Engineer: The target is a histidine kinase from Alphaproteobacteria. Its largely helical site mixes greasy side chains with charged ones, so a binder has to cover nonpolar surface without stranding charges away from water.

The target sequence is: MIVADILKNKGSSVTMVRPDETALDLSERLRAERIGAAIVSADGHAVDGIISERDLAYGLAAHASRLPTVPVASLMTKVVVFCSPDDPINDVMGVMTQKRIRHLPVKDGDDLVGLISIGDVLKLRLSEMKLEADVLLDYVRVQR

The starting minibinder is: MKREEAFREAEELYKELSKKYDVEPELSFAVAILYMLAAPRLKDEERIDELERFLEKIMEEVSRNPDDAYEIMLAALDEFERRFLEQ

The two are predicted to dock like this:
Amino acid sequence: MIVADILKNKGSSVTMVRPDETALDLSERLRAERIGAAIVSADGHAVDGIISERDLAYGLAAHASRLPTVPVASLMTKVVVFCSPDDPINDVMGVMTQKRIRHLPVKDGDDLVGLISIGDVLKLRLSEMKLEADVLLDYVRVQR
Amino acid sequence: MKREEAFREAEELYKELSKKYDVEPELSFAVAILYMLAAPRLKDEERIDELERFLEKIMEEVSRNPDDAYEIMLAALDEFERRFLEQ
Repeated sequence: MIVADILKNKGSSVTMVRPDETALDLSERLRAERIGAAIVSADGHAVDGIISERDLAYGLAAHASRLPTVPVASLMTKVVVFCSPDDPINDVMGVMTQKRIRHLPVKDGDDLVGLISIGDVLKLRLSEMKLEADVLLDYVRVQR
Repeated sequence: MKREEAFREAEELYKELSKKYDVEPELSFAVAILYMLAAPRLKDEERIDELERFLEKIMEEVSRNPDDAYEIMLAALDEFERRFLEQ
């Protein structure tokens, strides 16, 4: 299974927020859309960073009562790792665990086509393992 | 372990762990999938007991560290494959 399989089920729309939006604006957006992360983009096209619920949690520790007014740009991850729709899920799983990345933007050439989470990867990986388990059980039945 | 028994044991494991640990249902289900994948391959009860202890340890760690639950589960999948599927 590949990254494109996640996008097929989840959809390819990507939530973007501006670098000058506040942490409060972000938290309202994440809650309203029921998502854990967003792409930060000043122009709506380039990826300036990625920001997540975890960044908000760390931001609370750093800024306390000031957090609601802190700009997204001050909280975001600026060094963004990308994946491709054709990437095998096992490779993506390795990158996410090794680099401790919870969200990966998906690029097809220059086009941002999705944002996948560690939960999405886990769900797909477990689906692969379930298929292997079902095949093993069929093999045992045939040998009877 | 016979195939029909593995299905029943995995279902019971899912129910038991879902009651015992306050974790996302998906993670309890993941543990059941791992049991079904490994248990028919294991030759003796000592290895089955090892599998069960490994799976319960995952749930303990996930429950204790809910903010890191998915990272813990993904890392555990690598160890699971090495310990239970390669032999």

What kind of evidence do we have?

Analyst: Structures and outcomes alike are computed, so each verdict rests on a prediction, not an assay. The starting design, our first running best, has no reliable placement on the target.

Engineer: Is R3Q with A30Y expected to enhance or reduce affinity?

Analyst: It is expected to reduce it. The binder loses a positive charge in helix 1 and gains a bulky ring in helix 2. Neither design docks convincingly, so contacts cannot explain the decline.

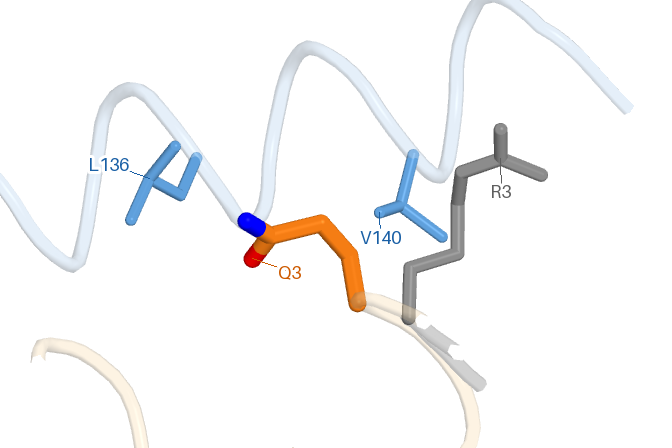
R3Q near target Leu136 and Val140, with the old binder laid onto the new pose, the old side chain gray, the new one orange and target residues blue. Only one of the repeated predictions is pictured each time, with dashes for its possible hydrogen bonds; the text counts only contacts that most of the models share.

Engineer: I only have budget for variants that improve binding. Does D67Q with L77F qualify?

Analyst: It doesn't; predicted binding goes down. These mutations neutralize a loop aspartate and put an aromatic ring in helix 4. The placement stays uncertain, and neither can be blamed alone.

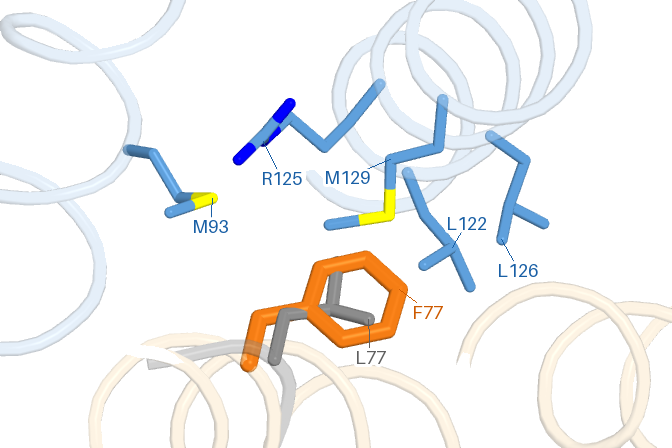
L77F with target Met93, Leu122, Arg125, Leu126 and Met129.

Engineer: How does E71D with F80M fare against the running best?

Analyst: It fares worse in the prediction. Helix 4 gets a shorter acid and trades a rigid ring for a flexible chain, with no dependable contacts to show why that hurts.

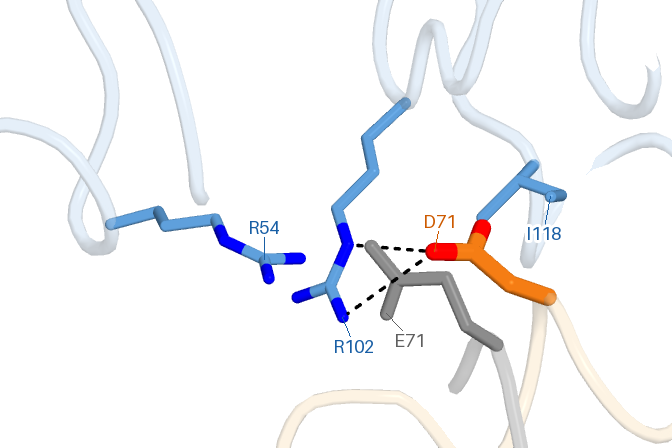
E71D with target Arg54, Arg102 and Ile118.

Engineer: Would R3M with E26D be preferred for engaging the target?

Analyst: No; neither design is predicted to bind better. The variant does take up a defined position, with its Met3 against target Ala133, Leu136, Leu137 and Val140, while its Asp26 in helix 2 finds no lasting partner. That brings no overall gain, so the starting design stays.

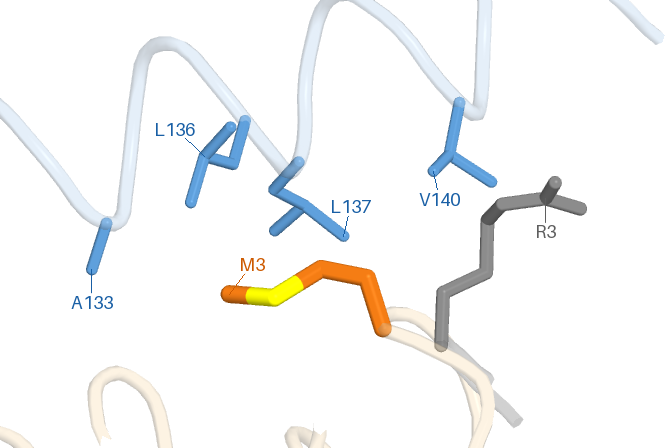
R3M with target Ala133, Leu136, Leu137 and Val140, the old binder overlaid on the new pose.

Engineer: Suppose I introduce Y70V. What happens to binding?

Analyst: Predicted binding decreases. A large aromatic residue in helix 4 becomes a small branched one that generally suits helices less well. Lost surface or a less stable helix could be responsible, but there is no trustworthy pose to check.

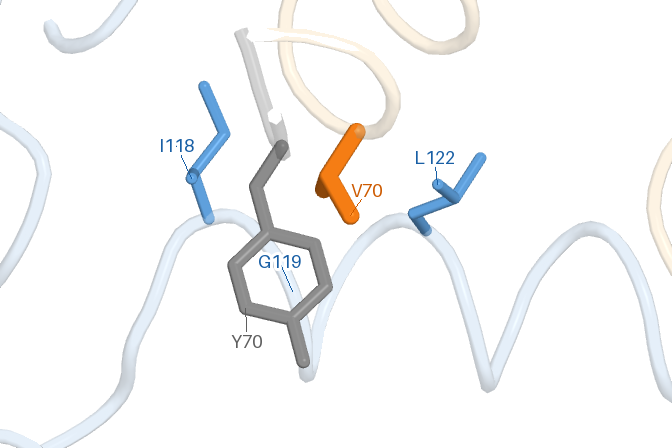
Y70V with target Ile118, Gly119 and Leu122.

Engineer: Should L37I raise or lower affinity?

Analyst: It is expected to raise it greatly. The previously unplaced binder now docks, with Ile37 in helix 2 against target Met129, Lys130 and Ala133. Isoleucine matches leucine in size but branches nearer the backbone, so the gain plausibly comes from a better fit to this patch, where even lysine offers a nonpolar stem. L37I is carried forward in the running best.

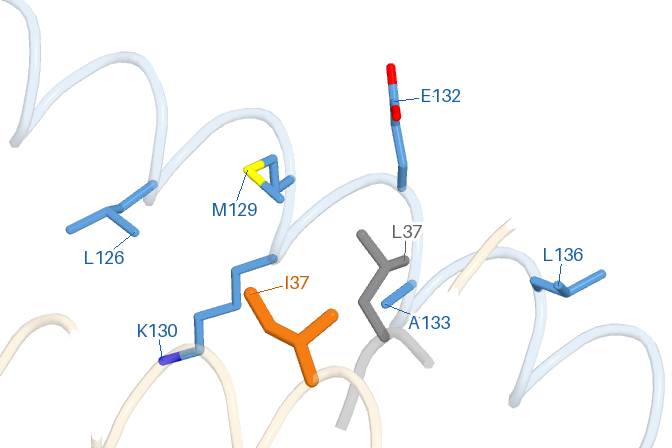
L37I among target residues including Met129, Lys130 and Ala133.

Engineer: Does adding R41L and Y70W earn a place in my budget?

Analyst: It does; predicted binding goes up, and both are kept. In helix 2, binder Arg41 only grazes target Ala133, Leu136 and Leu137, whereas Leu41 settles against them, matching their nonpolar character. Binder Trp70 keeps the tyrosine's contacts with target Ile118, Gly119 and Leu122, and its larger ring also reaches Arg102.

Elsewhere, binder Leu85 meets target Met129, and binder Glu71 leaves target Ile118. Fuller nonpolar coverage probably helps, but this trial cannot divide the credit.

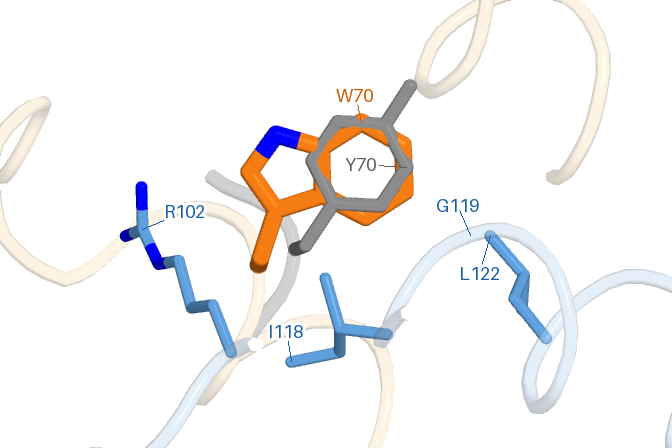
Y70W with target Arg102, Ile118, Gly119 and Leu122.

Engineer: How does L74F with E86L compare with the running best?

Analyst: It is predicted to fare better, and both mutations are carried forward. In helix 4, binder Phe74 retains the leucine's contacts with target Met93, Thr97, Ile118 and Leu122 and adds Val121, suggesting that the ring fills this patch more completely. In the binder's tail, Leu86 just brushes target Glu132, where Glu86 has no stable contact.

Polar contacts shift too. Binder Glu24 gains a salt bridge to target Arg102, and binder Asp78 gains one to target Arg125. Meanwhile Arg102 loses its backbone hydrogen bond with binder Asp67, its packing with Trp70 and its salt bridge with Glu71. The gain belongs to the pair of mutations.

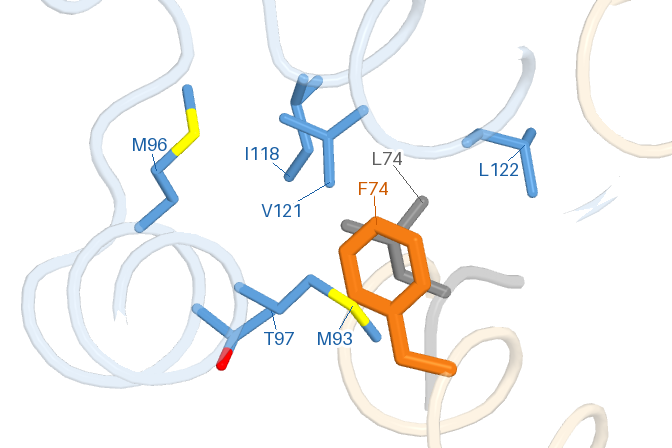
L74F with target Met93, Met96, Thr97, Ile118, Val121 and Leu122.

Engineer: Would K43E be preferred over that design?

Analyst: No; modelled binding is about equal, so it is not kept. The binder's loop Lys43 has no consistent partner, and Glu43 only skims target Val140, while binder Met36 loses contact with target Lys130. The position seems too peripheral for charge reversal to matter much.

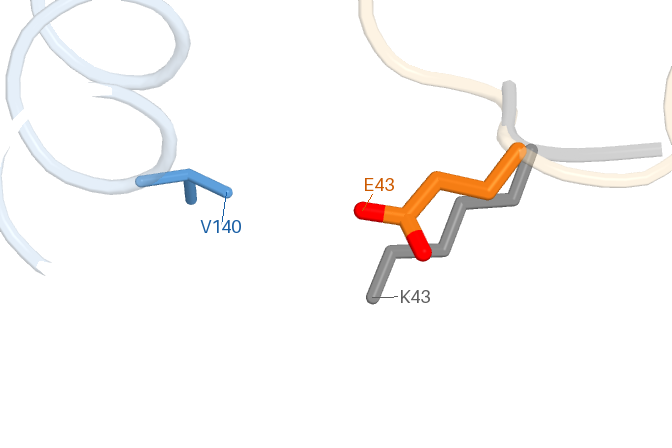
K43E with target Val140.

Engineer: What happens if I introduce E26M and L27I?

Analyst: Predicted binding drops sharply, and the binder sits differently. In the running best, Glu26 of helix 2 lightly touches target Gly119 and Leu122, and its neighbor Leu27 grazes Leu122. In the variant, binder Met26 lies against target Met129 and binder Ile27 has no steady partner. The new greasy side chain may encourage another arrangement, though either mutation could be responsible.

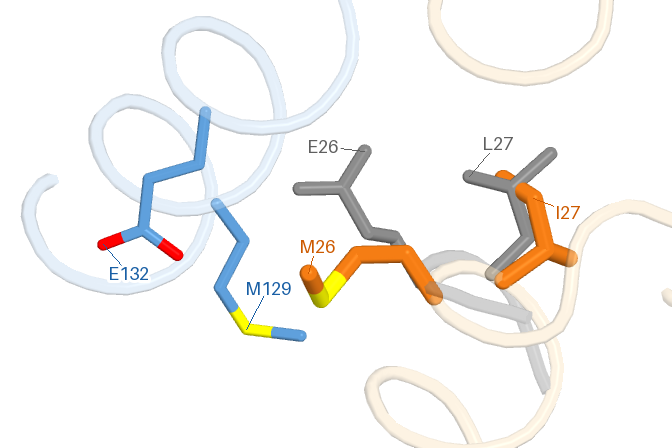
E26M and L27I with target Met129 and Glu132, the old binder overlaid on the new pose.

Engineer: Is E26Y with A30V likely to strengthen or weaken binding?

Analyst: It is expected to weaken it greatly, and the binder no longer has a reliable placement. In the running best, binder Ala30 rests on target Leu122, which binder Glu26 also skims. Both replacements are bulkier, so crowding is a reasonable guess, but their effects are not separated.

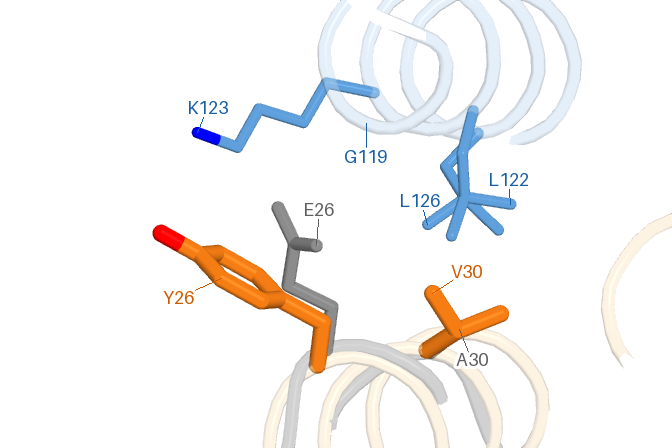
E26Y and A30V laid onto the earlier design's pose, with target Gly119, Leu122, Lys123 and Leu126.

Engineer: Does E71G qualify as an improvement?

Analyst: It doesn't; predicted binding is flat. Binder Glu71 in helix 4 leans on target Thr97, and glycine hardly reaches it. That contact appears to contribute little, and the running best stays.

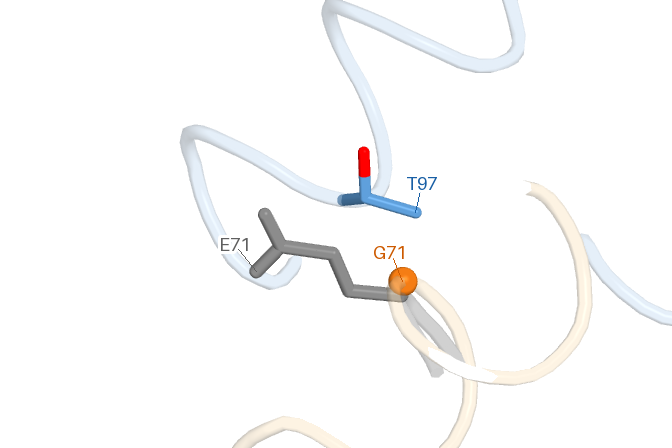
E71G with target Thr97.

Engineer: How does V62L fare?

Analyst: About equally, by prediction, so it is not kept. Neither side chain at this helix 3 position engages the target, which probably explains the tolerance. Binder Met36 again loses target Lys130 without evident cost.

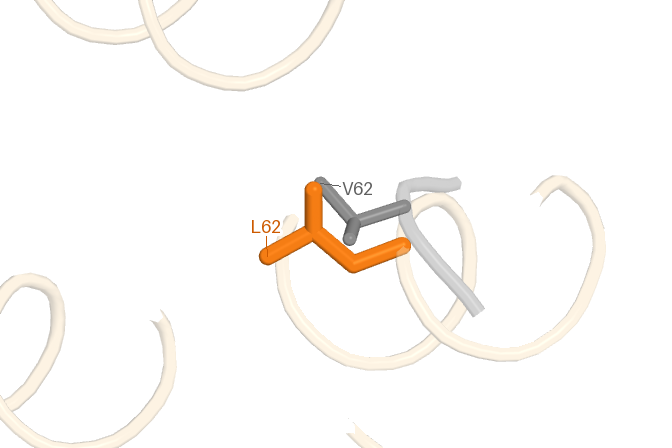
V62L, with no target residue close enough to draw.

Engineer: Would I33T be a better choice than the running best?

Analyst: No; neither is expected to bind better. Binder Ile33 in helix 2 rests against target Leu126, and so does the smaller, more polar threonine. Its methyl group may preserve enough of the contact.

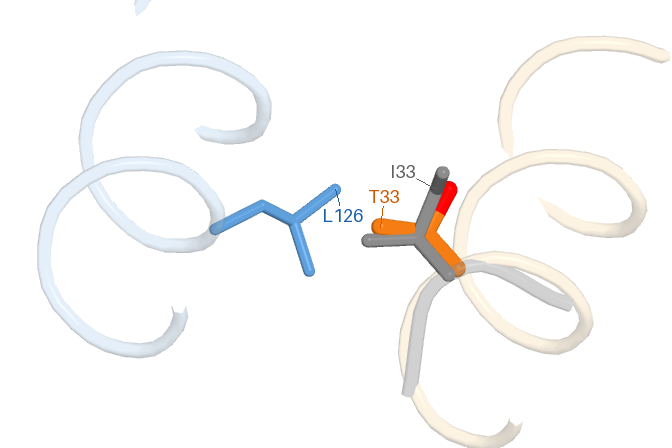
I33T with target Leu126.

Engineer: If I introduce E26S and F80L, what happens to binding?

Analyst: It falls steeply in the prediction, and the binder adopts another pose. Binder position 26 moves from the edge of target Gly119 and Leu122 to graze Met129 and Ala133. In helix 4, binder Phe80 lies against target Met129, whereas Leu80 holds no contact. Losing the ring, the acid or both may unsettle the arrangement.

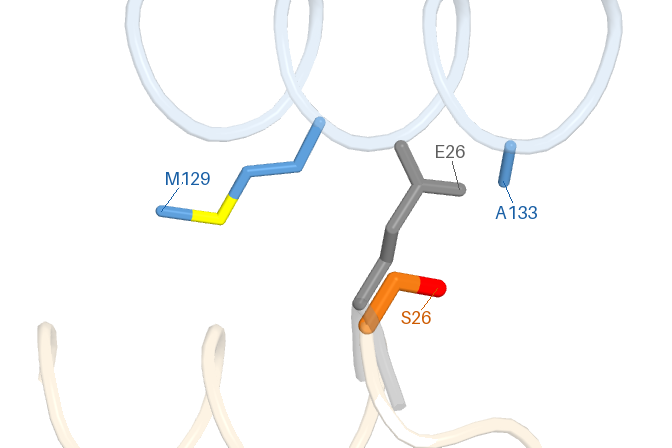
E26S with target Met129 and Ala133, the old binder overlaid on the new pose.

Engineer: Is L41F expected to enhance or reduce affinity?

Analyst: It is expected to reduce it by a wide margin. Binder Phe41 meets the same target residues as Leu41, namely Ala133, Leu136 and Leu137, so the contacts alone don't explain the loss. The larger, flat ring may simply fit less well.

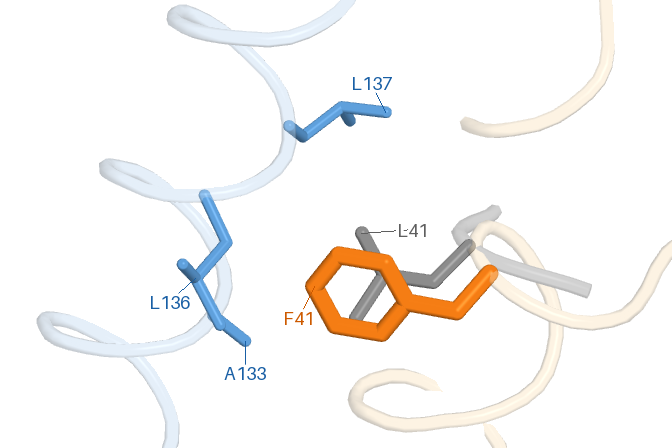
L41F with target Ala133, Leu136 and Leu137.

Engineer: Which design is best overall?

Analyst: The one carrying L37I, R41L, Y70W, L74F and E86L. It has a confidently modelled interface and is predicted to bind far better than the start.

Its sequence is: MKREEAFREAEELYKELSKKYDVEPELSFAVAILYMIAAPLLKDEERIDELERFLEKIMEEVSRNPDDAWEIMFAALDEFERRFLLQ

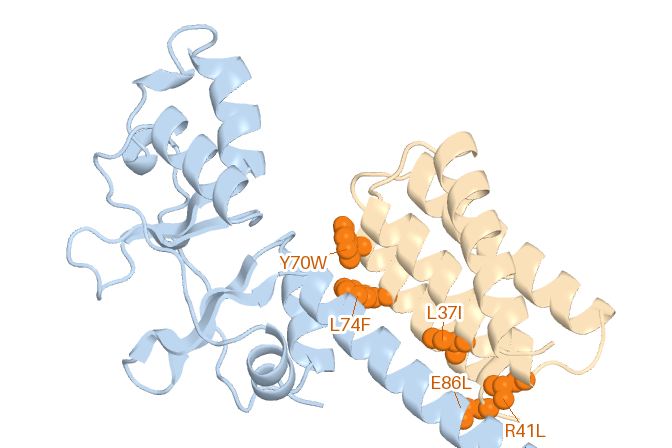
The whole final complex, with the target pale blue, the binder pale orange and side chains that differ from the start as orange spheres.

Engineer: What does this target want from a binder?

Analyst: The predictions favor a well-fitted nonpolar face across binder helices 2 and 4. On helix 2, that means Ile37, the clearest single gain, against target Met129 and Lys130, and leucine at 41 against target Ala133, Leu136 and Leu137. On helix 4, aromatic Trp70 and Phe74 cover the region around target Ile118 and Leu122, although each arrives with a second mutation. Binder Leu77, Phe80 and Leu85 gather around target Met129.

Complementary charges border that face. Binder Arg3 pairs with target Asp134 and Asp138, binder Glu24 with target Arg102, binder Asp68 with target Arg100, and binder Asp78 and Glu81 with target Arg125.

Binder positions 33, 43, 62 and 71 tolerate the substitutions tried. The predictions argue against phenylalanine at 41 and, in the starting design, valine at 70. They also favor leaving binder Glu26, Leu27, the small Ala30 and Phe80 alone, though that caution rests on paired mutations.